Side-chain swaps in a minibinder against an AsnC family protein

The surface that this binder covers is mostly helical, with tryptophans and small aliphatic side chains lying among charged residues. It belongs to an AsnC family protein from Actinomycetes, and the sequence shown may be a single domain. The binder has 67 residues and meets the target with two helices and the loop between them.

Target sequence: MGSRSRWQDGRRAWQRLNGWHQRDPAASPGHPDTGEAALRALEDIHFVRALLDTAELNAVATARRENRSWAEIATALHLSKQAAWEKWHDLGADQAEPMTTLGEHTTR

Starting binder: SEEEEDEGDPSDAGLAARMLRIVRRLRRALDRSDARPSSAIANRITSLLERLEATNRAIFRKIAASQ

Here is the predicted structure of the unmutated complex.
Amino acid sequence: MGSRSRWQDGRRAWQRLNGWHQRDPAASPGHPDTGEAALRALEDIHFVRALLDTAELNAVATARRENRSWAEIATALHLSKQAAWEKWHDLGADQAEPMTTLGEHTTR
Amino acid sequence: SEEEEDEGDPSDAGLAARMLRIVRRLRRALDRSDARPSSAIANRITSLLERLEATNRAIFRKIAASQ
Repeated sequence: MGSRSRWQDGRRAWQRLNGWHQRDPAASPGHPDTGEAALRALEDIHFVRALLDTAELNAVATARRENRSWAEIATALHLSKQAAWEKWHDLGADQAEPMTTLGEHTTR
Repeated sequence: SEEEEDEGDPSDAGLAARMLRIVRRLRRALDRSDARPSSAIANRITSLLERLEATNRAIFRKIAASQ
């Protein structure tokens, strides 16, 4: 719920990026707006990555709520156990062993 | 909405694991796309995003039902 705007922004960003790609927006690579289109594509990639961060947080928090180990989470993320814990321990869990220094929605 | 090669069941933990796998694939696809993804990479990203949204929606639905 609280991450709806992030999902919306990322989804719309991908739609713009995908439309740019499908329409072959650089049919004329020297076109005056090619540089502007490239900058917009970079910004849209950023919004998609932000959506991925939100989705990842939701998944990690859910997995922890369901008592999945950091080893299992690390495997899914292709991280070491310590790296996964360090990255998400203070952001995600709303139960298990959540850190109170979370910067997400669970301010506690 | 699942799962042939993964053991993930439709539990919240299984859905979360699937979502993490999809996110990892998306990050890799985005890293390969540079500033201008090829059509193949763009189609893959689109498909992965649709699956990600569906999986996330399934998680939200289960969380709401469990409250």

All structures here, and all verdicts on whether binding rises, falls or holds, are computed rather than measured. Each trial alters the parent, meaning the best design so far, and swaps always refer to binder residues.

Trial 1. T46->V replaces a helix 2 threonine that hydrogen-bonds to target W14. The predicted consequence for complex formation is a loss, and the variant has no reliable placement on the target. Valine has nearly the shape of threonine but lacks its hydroxyl, so the missing hydrogen bond is a likely cause.

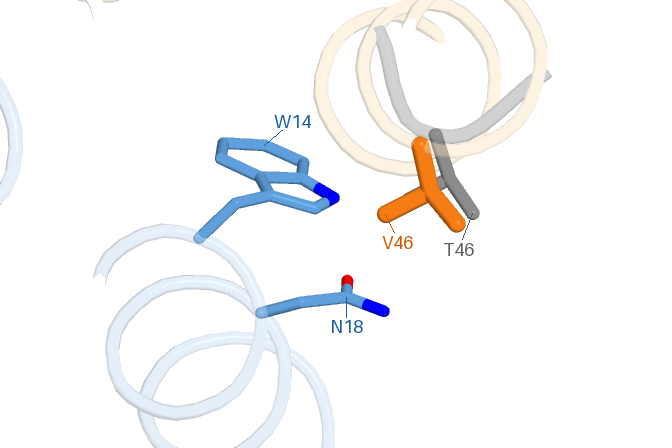
T46->V overlaid on the parent's pose near target W14 and N18, with the old side chain gray, the new one orange and target residues blue. In every panel, a dashed line is a polar contact in that particular model; only those that persist from model to model count as bonds in the text.

Trial 2. R24->T and P37->T alter residues that rest against target H78 and H21, respectively. Together they are predicted to weaken binding, and no clear bound arrangement emerges. Threonine offers neither the reach of arginine nor the loop rigidity of proline, and either shortfall could matter.

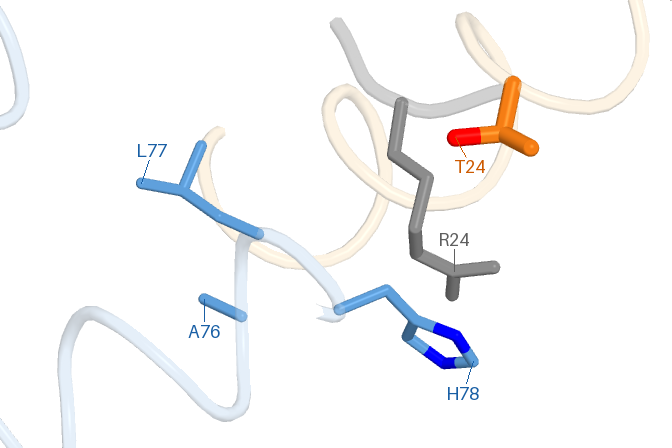
R24->T overlaid on the parent's pose, beside target A76, L77 and H78.

Trial 3. R36->G removes a loop side chain that grazes target P25, while T46->S trims the hydrogen-bond partner of target W14. Carrying both, the binder forms a predicted interaction weaker than the parent's, and its position is uncertain. Serine keeps a hydroxyl, so threonine's methyl group may also count, or glycine may loosen the loop.

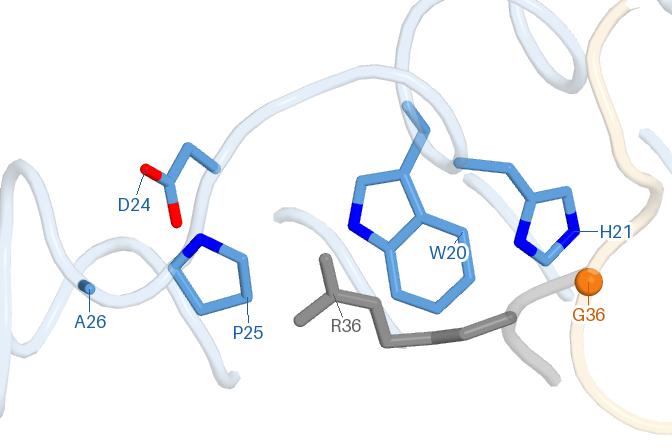
R36->G with target W20, H21, D24, P25 and A26.

Trial 4. A13->E changes a residue lying against target E66. R27->V changes one that touches target L52, sits near K87 and forms salt bridges with D53 and E56. The computed effect on complex formation is a loss, with no dependable model of the complex. Adding an acid and removing a base may both be ill suited to this acidic stretch.

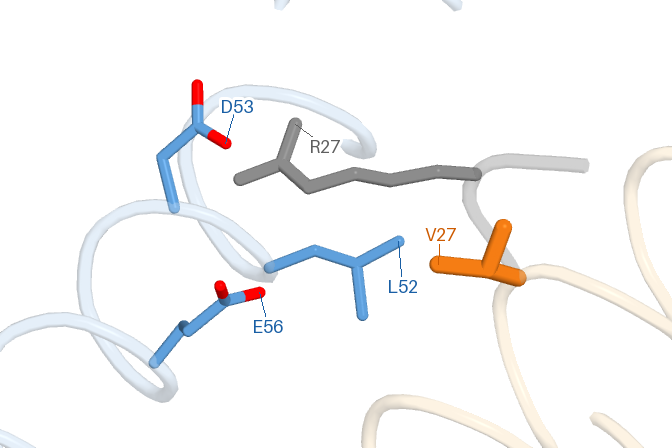
R27->V with target L52, D53 and E56.

Trial 5. L20->R replaces a leucine nestled against target E56, A59 and L77, and F60->R replaces a ring that only brushes target M1. The pair weakens predicted binding and leaves the docking unresolved. Charge at the more enclosed position 20 is the likelier problem, although this trial cannot separate the two.

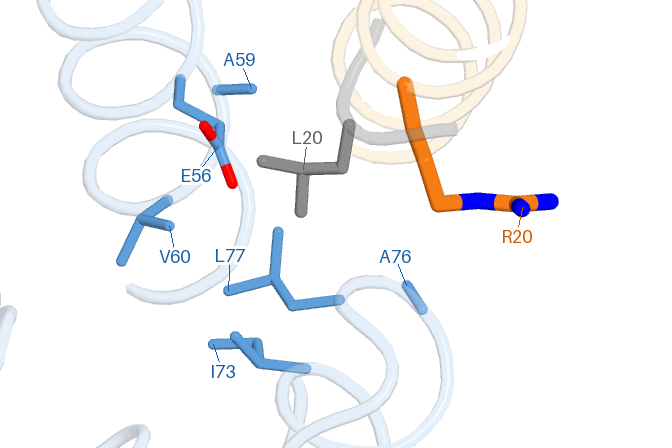
L20->R with target E56, A59, V60, I73, A76 and L77.

Trial 6. L20->R now comes alone, at the same site against target E56, A59 and L77. With it, the binder's modelled interaction is weaker than the parent's, again without a trustworthy placement. This swap is therefore enough to do harm, probably because a long, charged side chain fits poorly in a largely nonpolar site, even with a glutamate nearby.

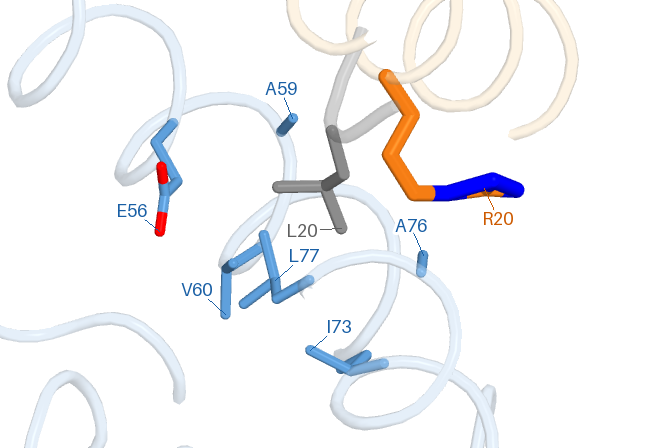
L20->R as a single swap, among target E56, A59, V60, I73, A76 and L77.

Trial 7. L52->F and N56->Y put rings at two positions touching target W7. Binder L52 also meets target A55, and N56 hydrogen-bonds to target N58. The predicted result for complex formation is a loss. The rings may crowd the tryptophan, but no convincing bound structure is available to show it.

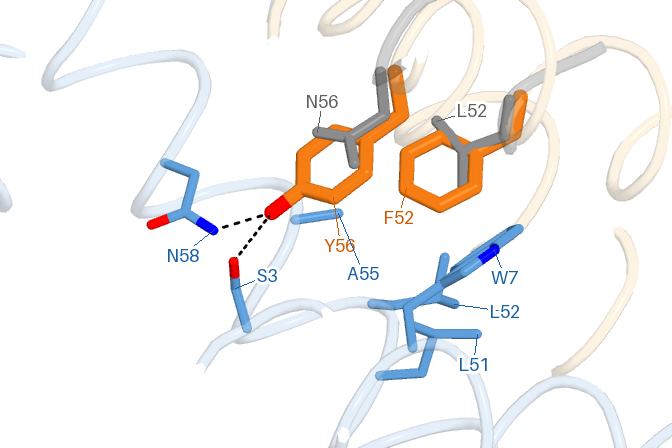
L52->F and N56->Y with target S3, W7, L51, L52, A55 and N58.

Trial 8. D12->L replaces an aspartate pressed against the like charge of target E66, and F60->L replaces the ring that skims target M1. The swaps are predicted to strengthen binding greatly. L12 lies against target T62 and E66, L60 makes no lasting contact, and binder N56 loses its hydrogen bond to target N58. Trading repulsion for nonpolar packing at position 12 is a plausible explanation, though neither swap is tested alone. Both pass into the new parent.

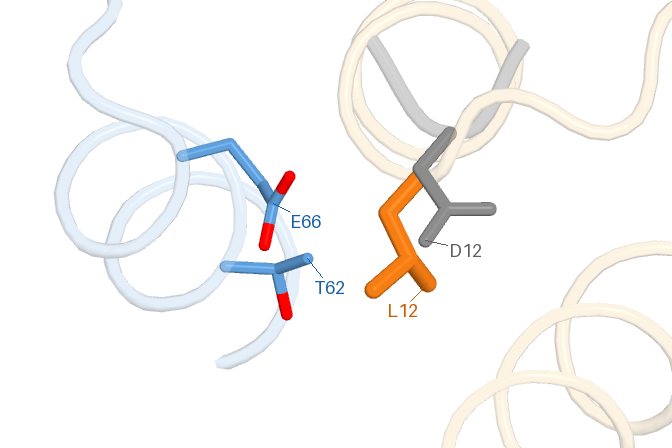
D12->L with target T62 and E66.

Trial 9. D34->I changes a residue that scarcely reaches target I45, and S39->R changes one with no stable contact. Carrying both, the binder forms a predicted interaction stronger than the parent's. I34 now settles against target I45, and R39 extends to target Q22. Either added contact, one on each side of the binder's loop, could account for the gain, and both swaps are kept.

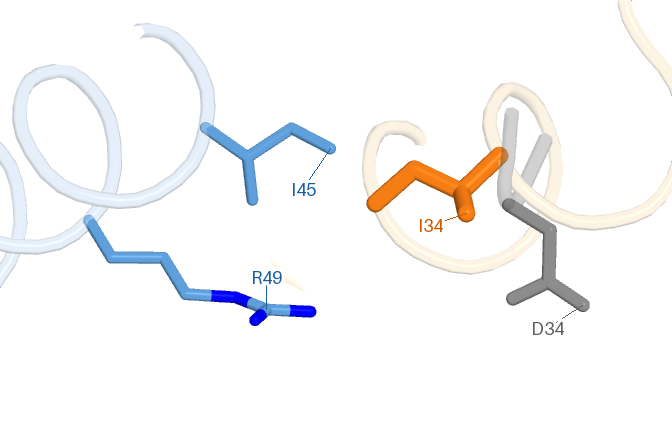
D34->I with target I45 and R49.

Trial 10. D31->S replaces an aspartate that forms a salt bridge with target R49. The computation finds essentially no difference in complex formation. S31 hardly touches the arginine, which suggests that the bridge contributes little, as is common for ion pairs competing with water. The parent retains D31.

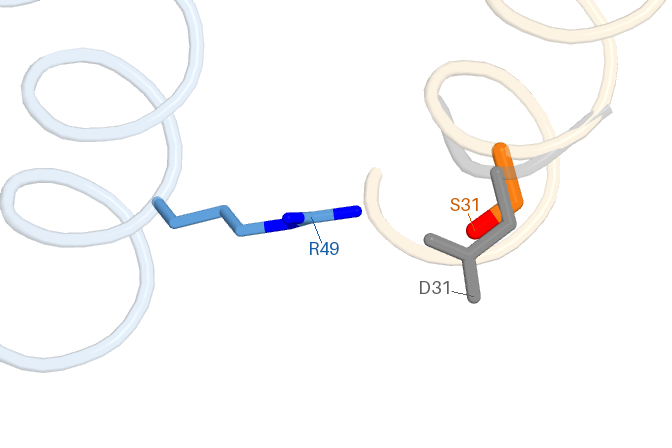
D31->S with target R49.

Trial 11. A13->T enlarges a residue against target E66 and R68, while R27->P removes the arginine that touches target L52 and pairs with D53 and E56. The combination sharply weakens predicted binding. T13 keeps only target R68, and P27 only target L52. Both salt bridges are gone and proline probably disturbs helix 1, though threonine may share the blame.

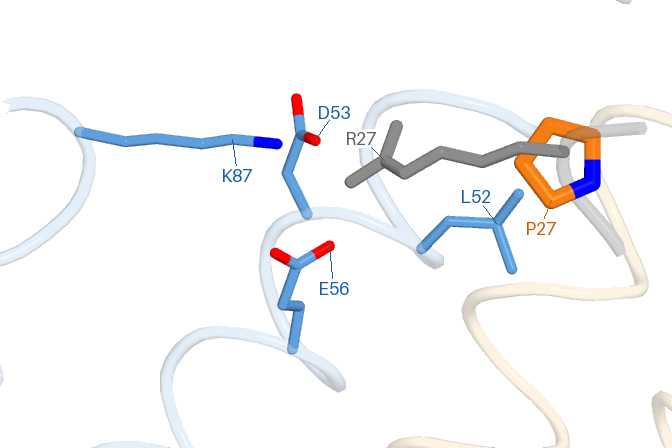
R27->P with target L52, D53, E56 and K87.

Trial 12. A17->I enlarges a helix 1 alanine that has no consistent contact with the target. With this swap, the modelled interaction is stronger than the parent's. I17 lightly touches target A63, E72 and A76, while binder R27 slips off target L52. Isoleucine may fill space at the edge of the interface, although such faint contacts explain the gain only partly. The swap joins the parent.

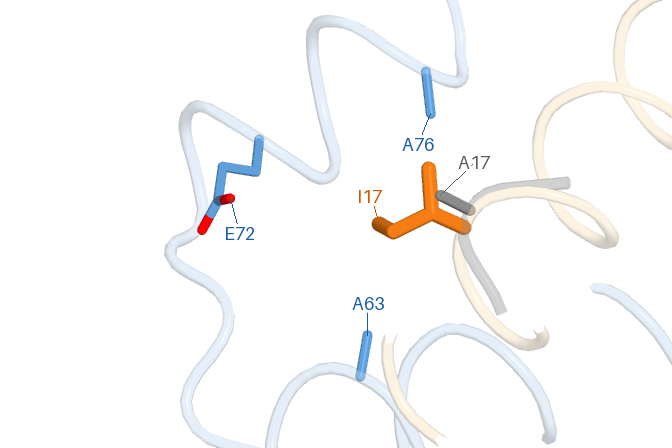
A17->I with target A63, E72 and A76.

Trial 13. N56->M replaces the asparagine resting on target W7. The predicted consequence for complex formation is no appreciable difference. M56 keeps that contact and adds target L102. Elsewhere, binder R27 regains target L52, binder L49 meets target R11, and binder R39 hydrogen-bonds to the backbone of target Q22. More contacts evidently need not make a better design, and N56 stays.

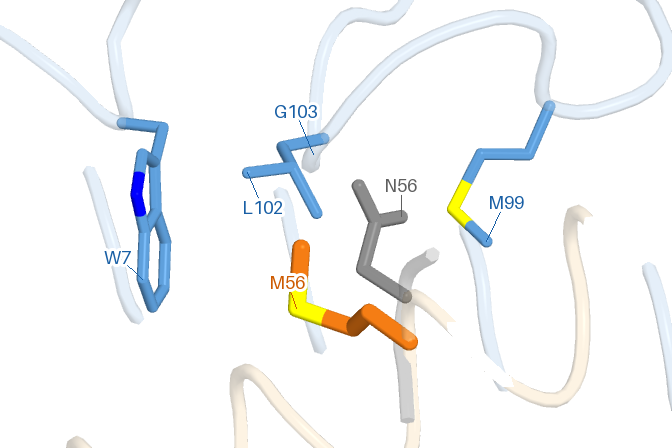
N56->M with target W7, M99, L102 and G103.

Trial 14. L26->V shortens a leucine touching target L52, and P37->L replaces the loop proline against target H21. Together they are expected to weaken binding severely, and the variant finds no well-defined position. Valine may fall short of its partner, or the loop may depend on proline, which would also fit trial 2.

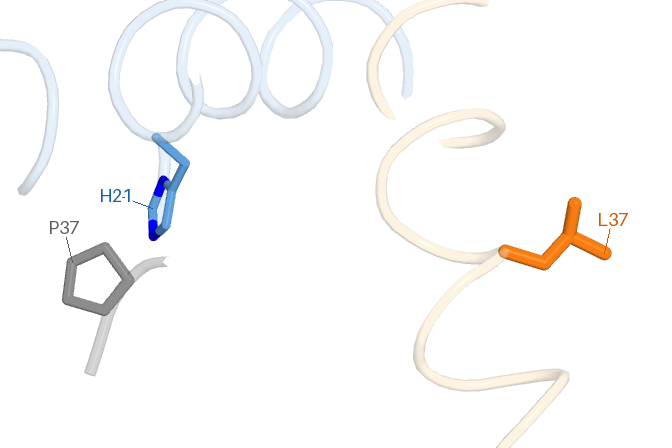
P37->L overlaid on the parent's pose, beside target H21.

Trial 15. A16->L enlarges an alanine tucked among target A59, T62 and A63, and N56->H alters a neighbor of target W7. Carrying both, the binder forms a computed interaction weaker than the parent's. The new residues keep the same partners and binder R27 regains target L52, but binder L12, A13 and L52 lose target T62, E66 and A55, respectively. Extra bulk at position 16 may be wedging the helices apart.

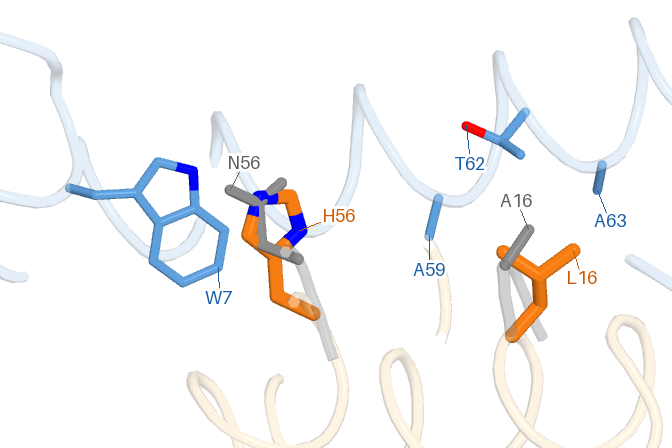
A16->L and N56->H with target W7, A59, T62 and A63.

Trial 16. A16->M alone changes the same alanine against target A59, T62 and A63. It weakens predicted binding. M16 retains those partners and binder I17 reaches target I73, but binder R39 and L52 come away from target Q22 and A55. As with leucine, a larger residue here accompanies losses elsewhere, suggesting that alanine lets the binder sit closer.

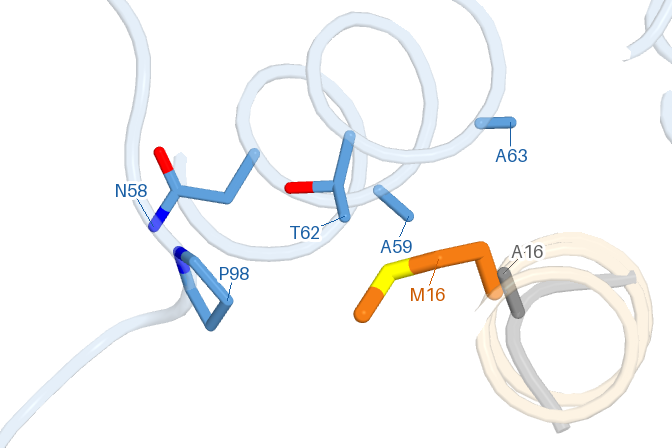
A16->M with target N58, A59, T62, A63 and P98.

Trial 17. I17->S replaces the isoleucine grazing target A63, E72 and A76, while L52->M replaces the binder leucine on target W7 and A55. For complex formation, the prediction is a loss. S17 just reaches target A76, whereas M52 keeps its partners and adds target L51 and L52. Given trial 12, losing isoleucine is a reasonable explanation, but methionine's effect is not isolated.

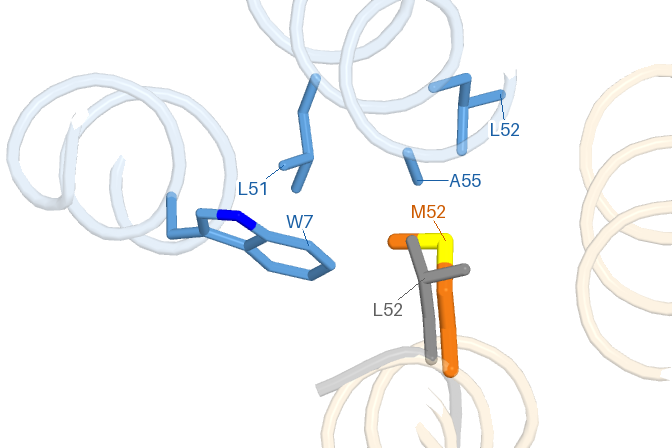
Binder L52->M with target W7, L51, L52 and A55.

Trial 18. L20->R replaces a leucine now surrounded by target E56, A59, V60, I73, A76 and L77, and I45->L reshapes a binder residue on target W14. The pair is predicted to weaken binding greatly, and no credible complex results. As in trials 5 and 6, burying a charge is the probable fault, while the part played by I45->L remains unknown.

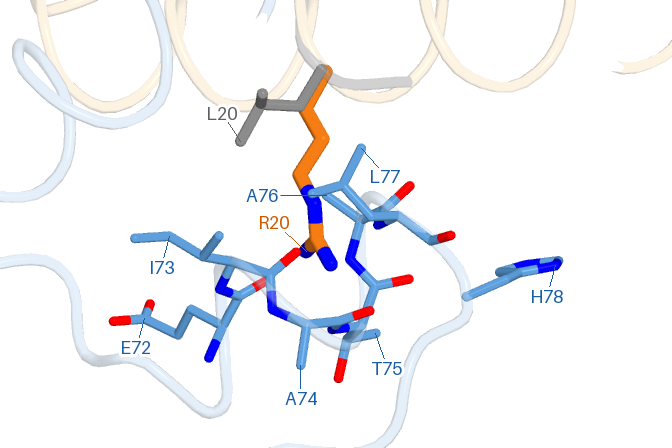
L20->R overlaid on the parent's pose, beside target E72 through H78.

Trial 19. R21->Y changes an arginine lying against target A76, and R27->L changes the one bridging to target D53 and E56. Carrying both, the binder forms a predicted interaction far weaker than the parent's. Y21 still meets target A76 and L27 touches target L52, but the salt bridges vanish, and binder I34 and R39 lose target I45 and Q22. Binder R36 gains target W20. Nonpolar contact seems a poor substitute for charge pairing here, though tyrosine may also contribute.

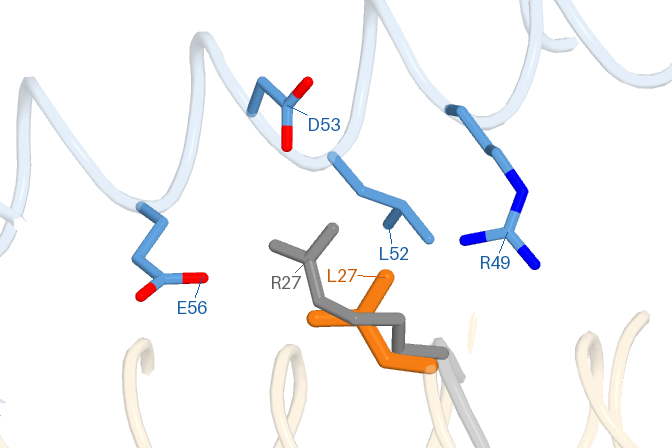
R27->L with target R49, L52, D53 and E56.

The best design is the parent established in trial 12. It carries D12->L, A17->I, D34->I, S39->R and F60->L, has a confidently modelled interface, and is predicted to bind far better than the starting binder.

Final binder: SEEEEDEGDPSLAGLAIRMLRIVRRLRRALDRSIARPSRAIANRITSLLERLEATNRAILRKIAASQ

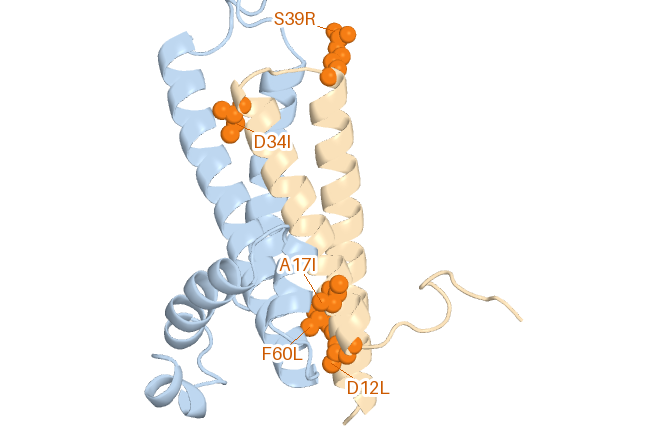
The whole final complex, with the target pale blue, the binder pale orange and side chains that differ from the start as orange spheres.

Against this target, the predictions favor a largely nonpolar face on binder helix 1. Leucine at 20 occupies the site lined by target V60, I73 and L77, supported along the helix by binder M19, V23, L26 and L30. Position 16 is best left as alanine, whereas 17 benefits from isoleucine. Nonpolar residues in place of aspartate at 12 and 34, and arginine at 39, are also favored, although each was tested only in a pair. Arginine at 27 complements target D53 and E56, and every variant lacking it, always with a second swap, fares worse. The same holds for the loop proline at 37, which lies against target H21.

On helix 2, binder A42, I45, T46 and L49 gather around target W14, with threonine preferred at 46. Binder L52, E53 and N56 cover target W7, and E53 also pairs with target R11. The predictions tolerate serine at 31 and methionine at 56. They argue against arginine at 20, bulk at 16, aromatic rings at both 52 and 56, and probably proline within helix 1 or acidic side chains facing target E66.